Mutating a nanobody against an EthD domain-containing protein

The target, an EthD domain-containing protein from Pseudomonadota: MFKMIGLLKRKPGLTHQEFKQYYESHHRVIGEKYLTGRAVKYVRRYLTGFPDIITGKTPEQPYDVVLEIWYPDKATFEKTSVELAAPEVAAEIAADEDKLFDRDKNAFFYLDEHESELTR

The starting binder, a 124-residue nanobody: EVQLVESGGGLVQPGGSLRLSCAASGRISRNGILGWYRQAPGKGRELVAGIFDGGNFKGYADSVKGRFTISRDNAKNTLYLQMNSLRPEDTAVYYCAFALLWWALSSNDEFFYWGQGTLVTVSS

Here is the predicted structure of the unmutated complex.
């Protein structure tokens, strides 16, 4: 399994609700078009910060969503990445990303995952 | 920005080989794809091969897999495409490009930075 993660920040001027609504109704559909048959997981995890205990207010967080995309293997991830750089595909994705994200604050990673056994 | 200059195109017989070079200058991000695209007469540009994450990942179009090899010399900041077993269908203008992937972002970038192209003709 090859696991990719994105730490994504909403575009300035969007509320969290506007961001989530657009992502789930428009950008997700584009993601599904290009990841179906390629990825095995496509998950958006919307983040809620803990409020400050004294003020009761939640500070502005550096990211609004954790994106997870899992591929069966590294080769599938590589092939998908190259295919999505086809000019018409890349332009569609980029145009929709411009409506949704603060591009300079997004960060992407692939994972080296280690899991502890907690059952006895 | 990014400046890209291709070389190595030419006329070759079917079954022959060519090596394309692309001298890259300017800011090359690890978050994009540095790749070879081609445009046959009357067709759109199609991706041929790409390399990303500083050379850790490579991908190929199905039509060239097993025949073409992409590589990068990081010290020279030069991208190569080794083209073997060439076919008449490979005849095209070949472009070096830097493309921002859907997960590779900058607020001030063009989505594509293109070279001028180099012609490859495969015919008897």
């Amino acid at each position: 399994m090859f696991k990719m993660i994105g730490l994504l920040k909403r575009k300035p001027g969007l509320t969290h609700q506007e961001f989530k609504q657009y992502y789930e109704s428009h950008h997700r559909v584009i993601g599904e078009k290009y990841l179906t048959g390629r990825a095995v997981k496509y998950v958006r995890r919307y983040l809620t910060g803990f409020p400050d205990i004294i003020t009761g207010k939640t500070p502005e967080q550096p990211y609004d969503v954790v994106l997870e995309i899992w591929y069966p293997d590294k080769a599938t991830f590589e092939k998908t990445s190259v295919e999505l750089a086809a000019p018409e595909v890349a332009a569609e994705i980029a145009a929709d990303e411009d409506k949704l994200f603060d591009r300079d604050k997004n960060a992407f990673f692939y994972l080296d995952e280690h899991e502890s056994e907690l059952t006895r | 920005e990014v400046q890209l200059v291709e070389s190595g195109g030419g006329l070759v017989q079917p079954g022959g080989s060519l090596r394309l070079s692309c001298a890259a200058s300017g800011r090359i991000s690890r978050n994009g794809i540095l790749g070879w695209y081609r445009q046959a007469p009357g067709k759109g540009r199609e991706l041929v091969a790409g390399i990303f994450d500083g050379g850790n990942f490579k991908g190929y179009a199905d039509s060239v897999k097993g025949r073409f090899t992409i590589s990068r010399d990081n010290a020279k900041n030069t991208l190569y495409l080794q083209m073997n077993s060439l076919r008449p269908e490979d005849t095209a203008v070949y472009y070096c490009a830097f493309a921002l992937l859907w997960w590779a972002l900058s607020s001030n970038d063009e989505f594509f930075y293109w070279g001028q192209g180099t012609l490859v003709t495969v015919s008897s």

The site is largely helical. Target residues F77, V82, A85, P87 and A90 offer nonpolar surface, E78, K79, R103 and D104 add charge, and strands supply the hydrophobic M4, I69 and F108. The nanobody meets the site with all three CDR loops and part of its framework. Numbering is sequential along each chain and follows no antibody scheme.

Each design is made from the best one so far, the incumbent, and compared with it. All structures and outcomes here are computed predictions, plausible but untested by experiment.

1. Binder F57, in CDR2, touches target F2, K74, F77, E78 and Y110, while L105, in CDR3, rests against target R103. What is your call on F57Y with L105R: keep, cut or indifferent? Keep; predicted binding improves, and this becomes the incumbent. Y57 lies against target E78, K79 and V82, with a backbone hydrogen bond to E78, and binder I33 gains target S81. R105 stays against target R103 despite their like charges. The reseating of CDR2 may help, but neither mutation can be credited alone.

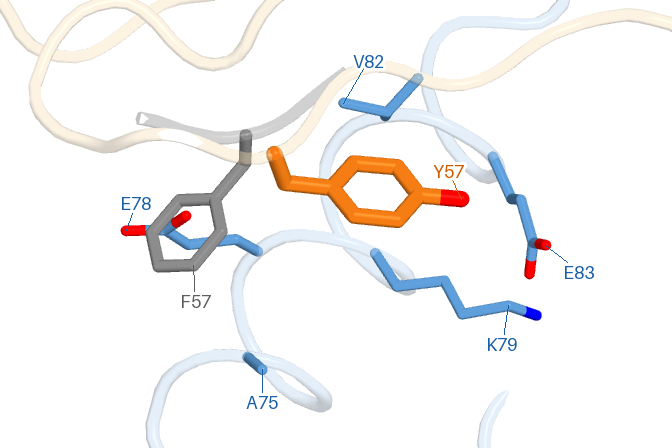
F57Y near target E78, K79 and V82, with the old binder laid onto the new pose, the old side chain gray, the new one orange and target residues blue. Each close-up shows one of several predicted models, with close polar atoms joined by dashes; the description keeps to bonds found in a majority of the models.

2. Binder N56 and Y57 each make a backbone hydrogen bond to target E78, and Y57 also touches K79 and V82. True or false: N56T with Y57F binds less tightly than the incumbent? True, by prediction, so both are dropped. T56 only grazes E78, F57 keeps the tyrosine's contacts, and binder F111 loses target A90. The lost hydrogen bond or the missing tyrosine hydroxyl could be responsible.

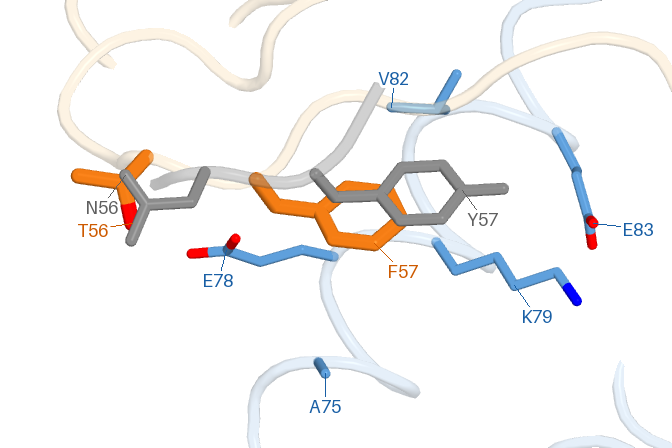
Y57F and N56T beside target E78, K79 and V82.

3. Binder I33, in CDR1, sits against target S81, V82 and A85. Would I33V be expected to raise or lower binding? Raise it, most likely, and the mutation is carried forward. V33 keeps V82 and A85 but gives up S81, while binder W114 reaches target P87. A smaller side chain that is still nonpolar may fit this helix face more comfortably.

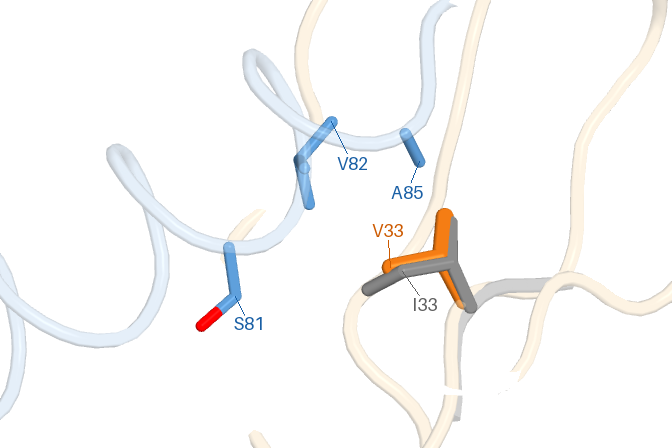
I33V beside target S81, V82 and A85.

4. Binder W102, in CDR3, contacts target I69 and F108. Does W102Y make a better binder than the incumbent? No, they are predicted to be on par, and tryptophan stays. Y102 keeps F108 and trades I69 for I93. Binder L101 and W103 gain contacts while F112 and W114 lose some, so the changes may cancel.

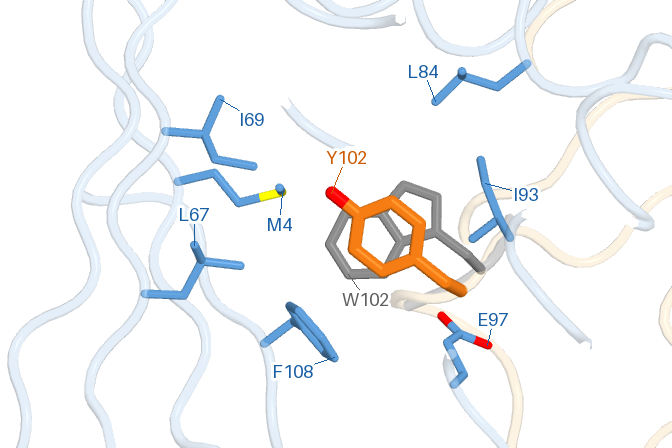
W102Y among target I69, I93, F108 and their neighbors.

5. Binder N56 has a backbone hydrogen bond to target E78. Keep, cut or indifferent on N56T alone? Indifferent; modelled binding is flat, and the incumbent stands. T56 retains the bond, which plausibly has little need of the asparagine side chain. This points toward Y57F, or the pairing, as the trouble in design 2, although the incumbent has since changed.

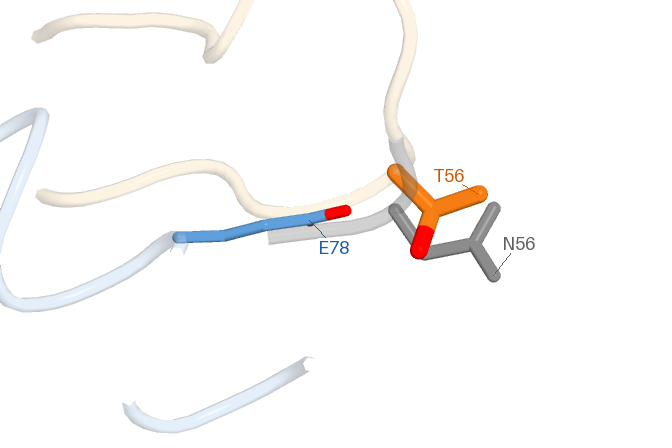
N56T beside target E78.

6. N56S puts a smaller polar residue at that same contact with target E78. True or false: this variant binds less tightly than the incumbent? False; computed binding is roughly equal, and N56 stays. Serine preserves the backbone hydrogen bond too, which may be why all three polar residues serve alike.

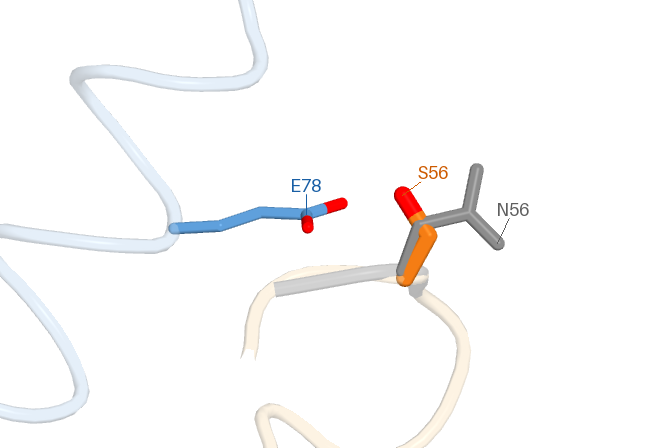
N56S beside target E78.

7. Binder V33 touches target V82 and A85, and binder S107, in CDR3, hydrogen-bonds to target D104 through both backbone and side chain. Should V33T with S107E raise or lower binding? Lower it, the prediction says, so neither is kept. T33 loses A85, and binder W114 loses target P87. E107 keeps the backbone bond and forms a salt bridge with target R103, but gives up the side-chain bond and approaches the negative target D102. Charge repulsion, the lost bond or added polarity at binder position 33 could each contribute.

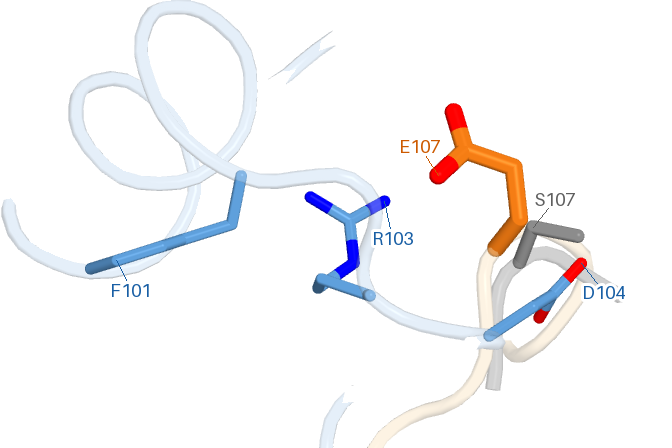
S107E beside target F101, R103 and D104.

8. Binder G50, in CDR2, only brushes target V82. Is the G50F version a better binder than the incumbent? No, it is predicted to be far poorer and is discarded. F50 does settle against V82, and CDR3 gains contacts with target A91 and A94. However, binder Y37 and N56 lose their hydrogen bonds to target A85 and E78, and binder F52 leaves target S81. The ring probably wedges into a space too small for it and displaces its neighbors.

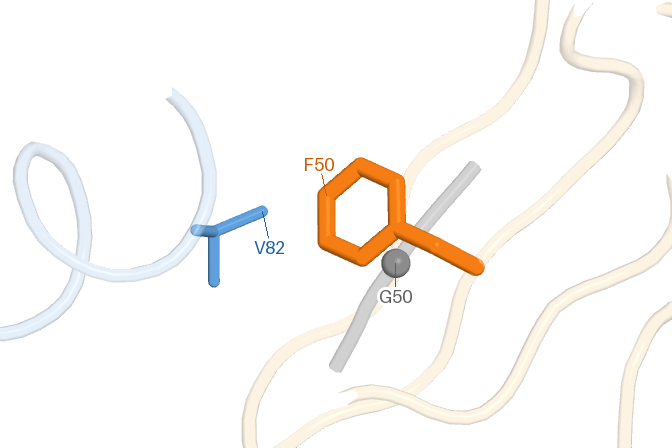
G50F beside target V82.

9. Binder F111, in CDR3, rests on target A90. What is your call on F111L: keep, cut or indifferent? Keep; predicted binding improves greatly, giving a new incumbent. L111 contacts target A94 instead, and binder W102 gains target L67, although binder W114 loses target P87. Leucine may suit this alanine-rich helix better than a broad ring does, letting CDR3 settle against the strands.

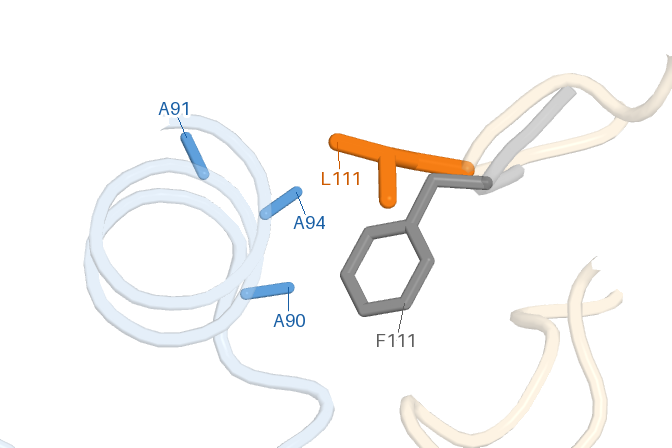
F111L beside target A90, A91 and A94.

10. Binder N31, in CDR1, has no lasting contact with the target. True or false: N31L weakens binding? False; modelled binding is about equal, and the incumbent stays. L31 makes no stable contact either, while binder W102 exchanges target L67 for I93. Added hydrophobicity presumably offers little without a surface to meet.

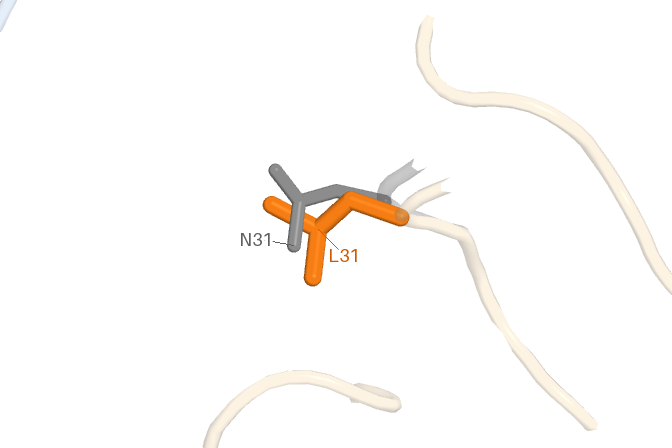
N31L, with no target residue close enough to be drawn.

11. Binder W102 now touches target L67, I69 and F108. With L111 in place, would W102Y be expected to raise or lower binding? Neither; it likely leaves binding unchanged and is not adopted. Y102 contacts target M4, L84 and F108. Binder L111 gains target A90, but binder R105 loses a salt bridge that the incumbent makes to target D98, and binder F112 loses target A85. This hydrophobic patch seems broad enough to accept either aromatic residue.

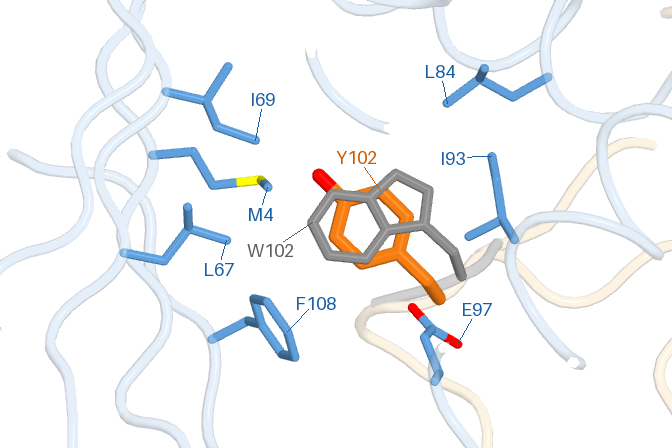
W102Y among target M4, L67, I69, L84 and F108.

12. Binder N31 has no regular target partner, while W102 lies against target L67, I69 and F108. Does combining N31L and W102Y give a better binder? No, it is predicted to match the incumbent, which remains. L31 stays unengaged, and Y102 meets target I93 and E97, with a backbone hydrogen bond to target R103. Binder F112 again loses target A85. The tyrosine's new contacts apparently make up for those lost.

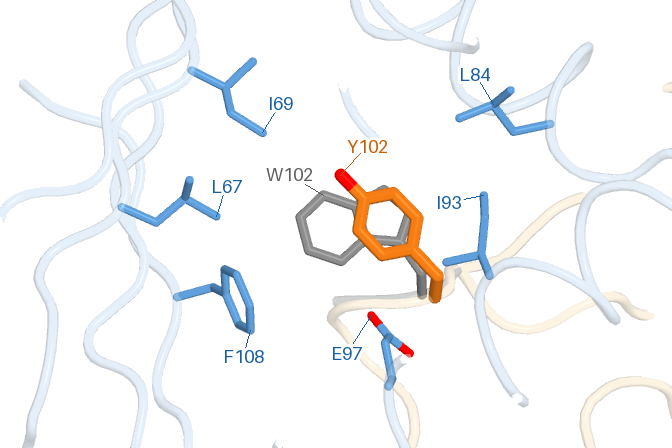
W102Y among target L67, I69, I93, E97 and F108.

13. Binder A104, in CDR3, makes no persistent target contact. Keep, cut or indifferent on A104P? Cut; computed binding worsens. P104 only skims target R103, D104 and N106. Binder V33 and L101 gain helix contacts, but W102 loses target L67 and I69, and W103 loses target M4. Proline restricts the backbone and may draw the neighboring tryptophans away from the strands.

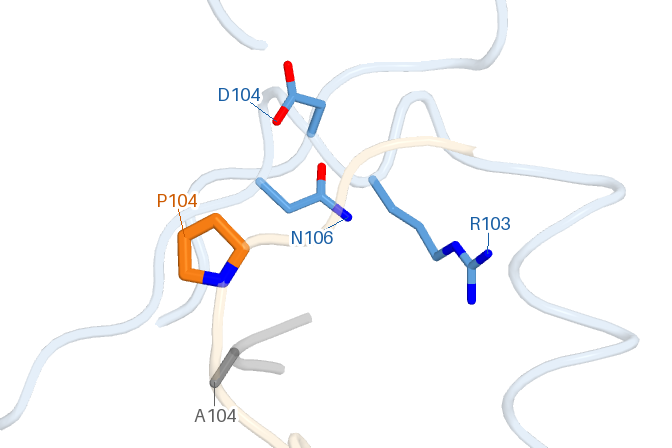
A104P near target R103, D104 and N106, with the old binder laid onto the new pose.

14. Binder L100, also in CDR3, has no consistent partner on the target. True or false: L100I binds less tightly than the incumbent? False; predicted binding is much the same, and leucine stays. I100 is equally unengaged, which probably explains the tolerance. Binder W102 loses target L67 at no evident cost.

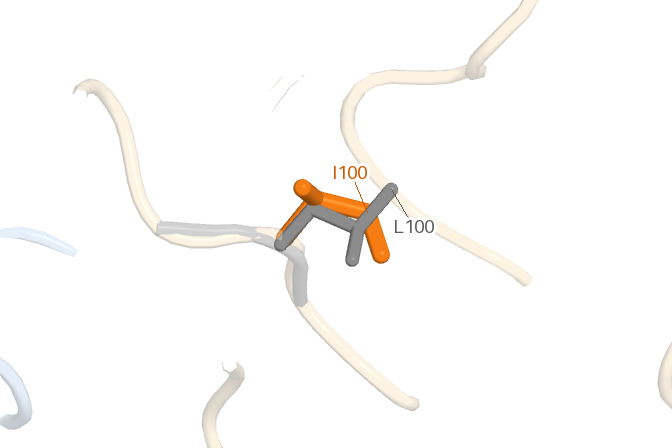
L100I, with no target residue near enough to be drawn.

15. Binder F112, in CDR3, lies across target A85, P87 and A90. Would F112V be expected to raise or lower binding? Lower it sharply, by prediction, so F112 stays. V112 holds no stable target contact, and binder L47 and W102 lose target V82 and L67, respectively. New contacts from binder F52, W102 and W114 do not compensate. Valine is probably too short to reach the nonpolar patch that the ring covers.

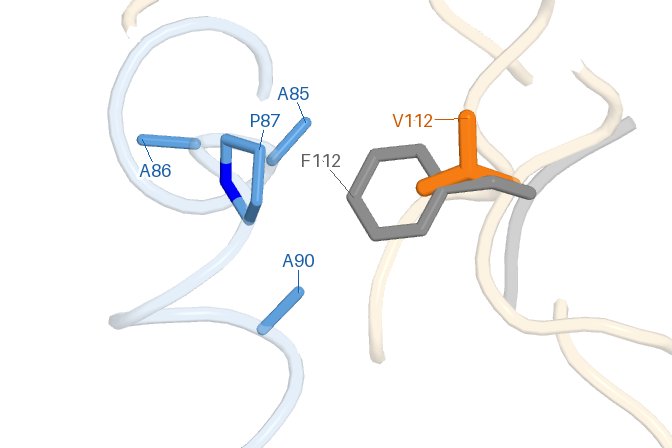
F112V beside target A85, A86, P87 and A90.

16. Binder W102 contacts target L67, I69 and F108, whereas A104 has no settled contact. Is W102Y with A104P a better binder than the incumbent? No, it is modelled as poorer and is dropped. Y102 touches target M4, F77 and F108 and hydrogen-bonds to S81, while P104 scarcely meets the target. Binder R105 gains a salt bridge to target E97, but binder W103 loses M4, F77 and F108. Proline is the likelier cause, since it does harm alone and W102Y does not.

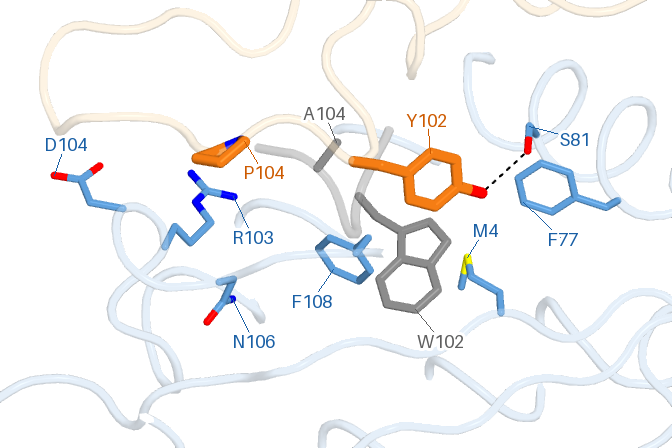
W102Y and A104P near target M4, F77, S81, D104 and F108, with the old binder laid onto the new pose.

17. Binder W103, in CDR3, nestles against target M4, F77 and F108. What is your call on W103F: keep, cut or indifferent? Indifferent; predicted binding is flat, and the incumbent stands. F103 has the same partners, and binder W102 also reaches M4. A smaller aromatic ring appears sufficient here.

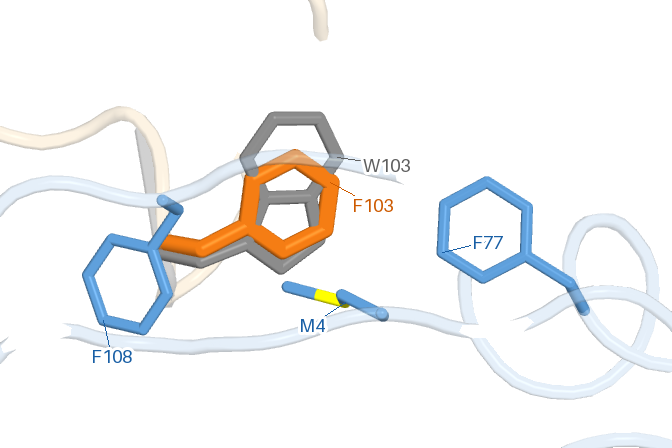
W103F beside target M4, F77 and F108.

18. Binder L101, in CDR3, touches target S81, and F112 covers target A85, P87 and A90. True or false: L101Y with F112N binds less tightly than the incumbent? True; predicted binding is far weaker, and both are discarded. Y101 adds target L84, but N112 loses hold of the target. Binder W102 trades target F108 for I93, and binder R105 loses its salt bridge to target D98. Given design 15, removal of the F112 ring is the likely cause, though L101Y is untested alone.

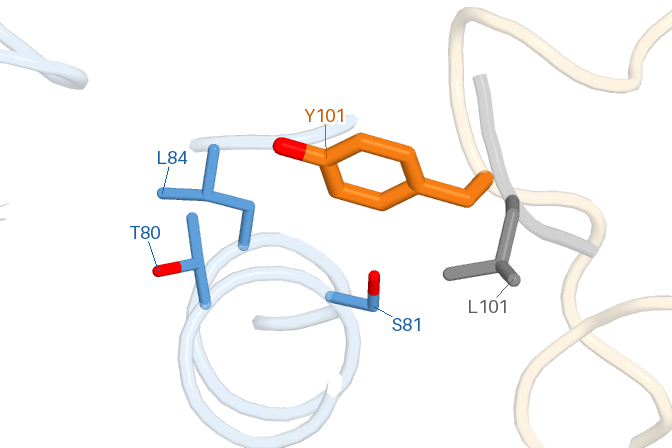
L101Y beside target T80, S81 and L84.

The best overall is design 9, which carries I33V, F57Y, L105R and F111L. It is predicted to bind far better than the starting nanobody, and its interface is modelled with confidence.

Its sequence: EVQLVESGGGLVQPGGSLRLSCAASGRISRNGVLGWYRQAPGKGRELVAGIFDGGNYKGYADSVKGRFTISRDNAKNTLYLQMNSLRPEDTAVYYCAFALLWWARSSNDELFYWGQGTLVTVSS

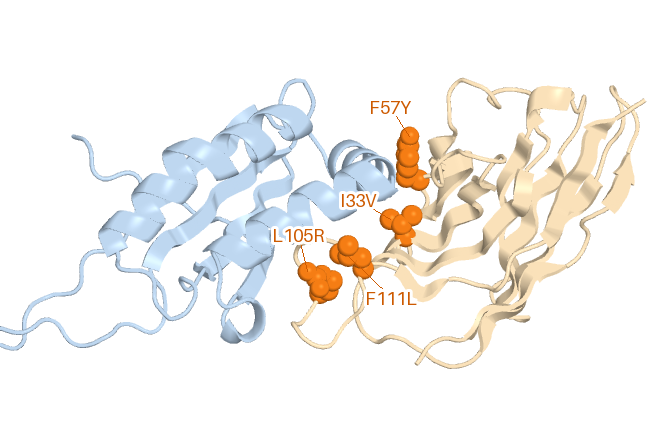
The whole final complex, with the target pale blue, the binder pale orange and the side chains that differ from the start as orange spheres.

Against this target, the predictions favor nonpolar side chains of well-matched size along the helices: valine at binder position 33 against target V82 and A85, leucine at 111 against target A94, and phenylalanine at 112 across target A85, P87 and A90. Binder positions 102 and 103 cover the hydrophobic patch around target F108 with aromatic rings, and either tyrosine at 102 or phenylalanine at 103 does about as well as tryptophan.

Among polar contacts, the favored design keeps binder Y37 bonded to the backbone of target A85, binder S107 bonded to target D104, and backbone bonds from binder positions 56 and 57 to target E78. Asparagine, serine and threonine all serve at 56. Binder Y57 and R105 are favored as a pair, with R105 forming a salt bridge to target D98.

The predictions argue against a bulky residue at binder position 50, proline at 104 and short side chains at 112, and against combining threonine at 33 with glutamate at 107. They show no gain from the hydrophobic substitutions tried at 31 and 100, which do not engage the target.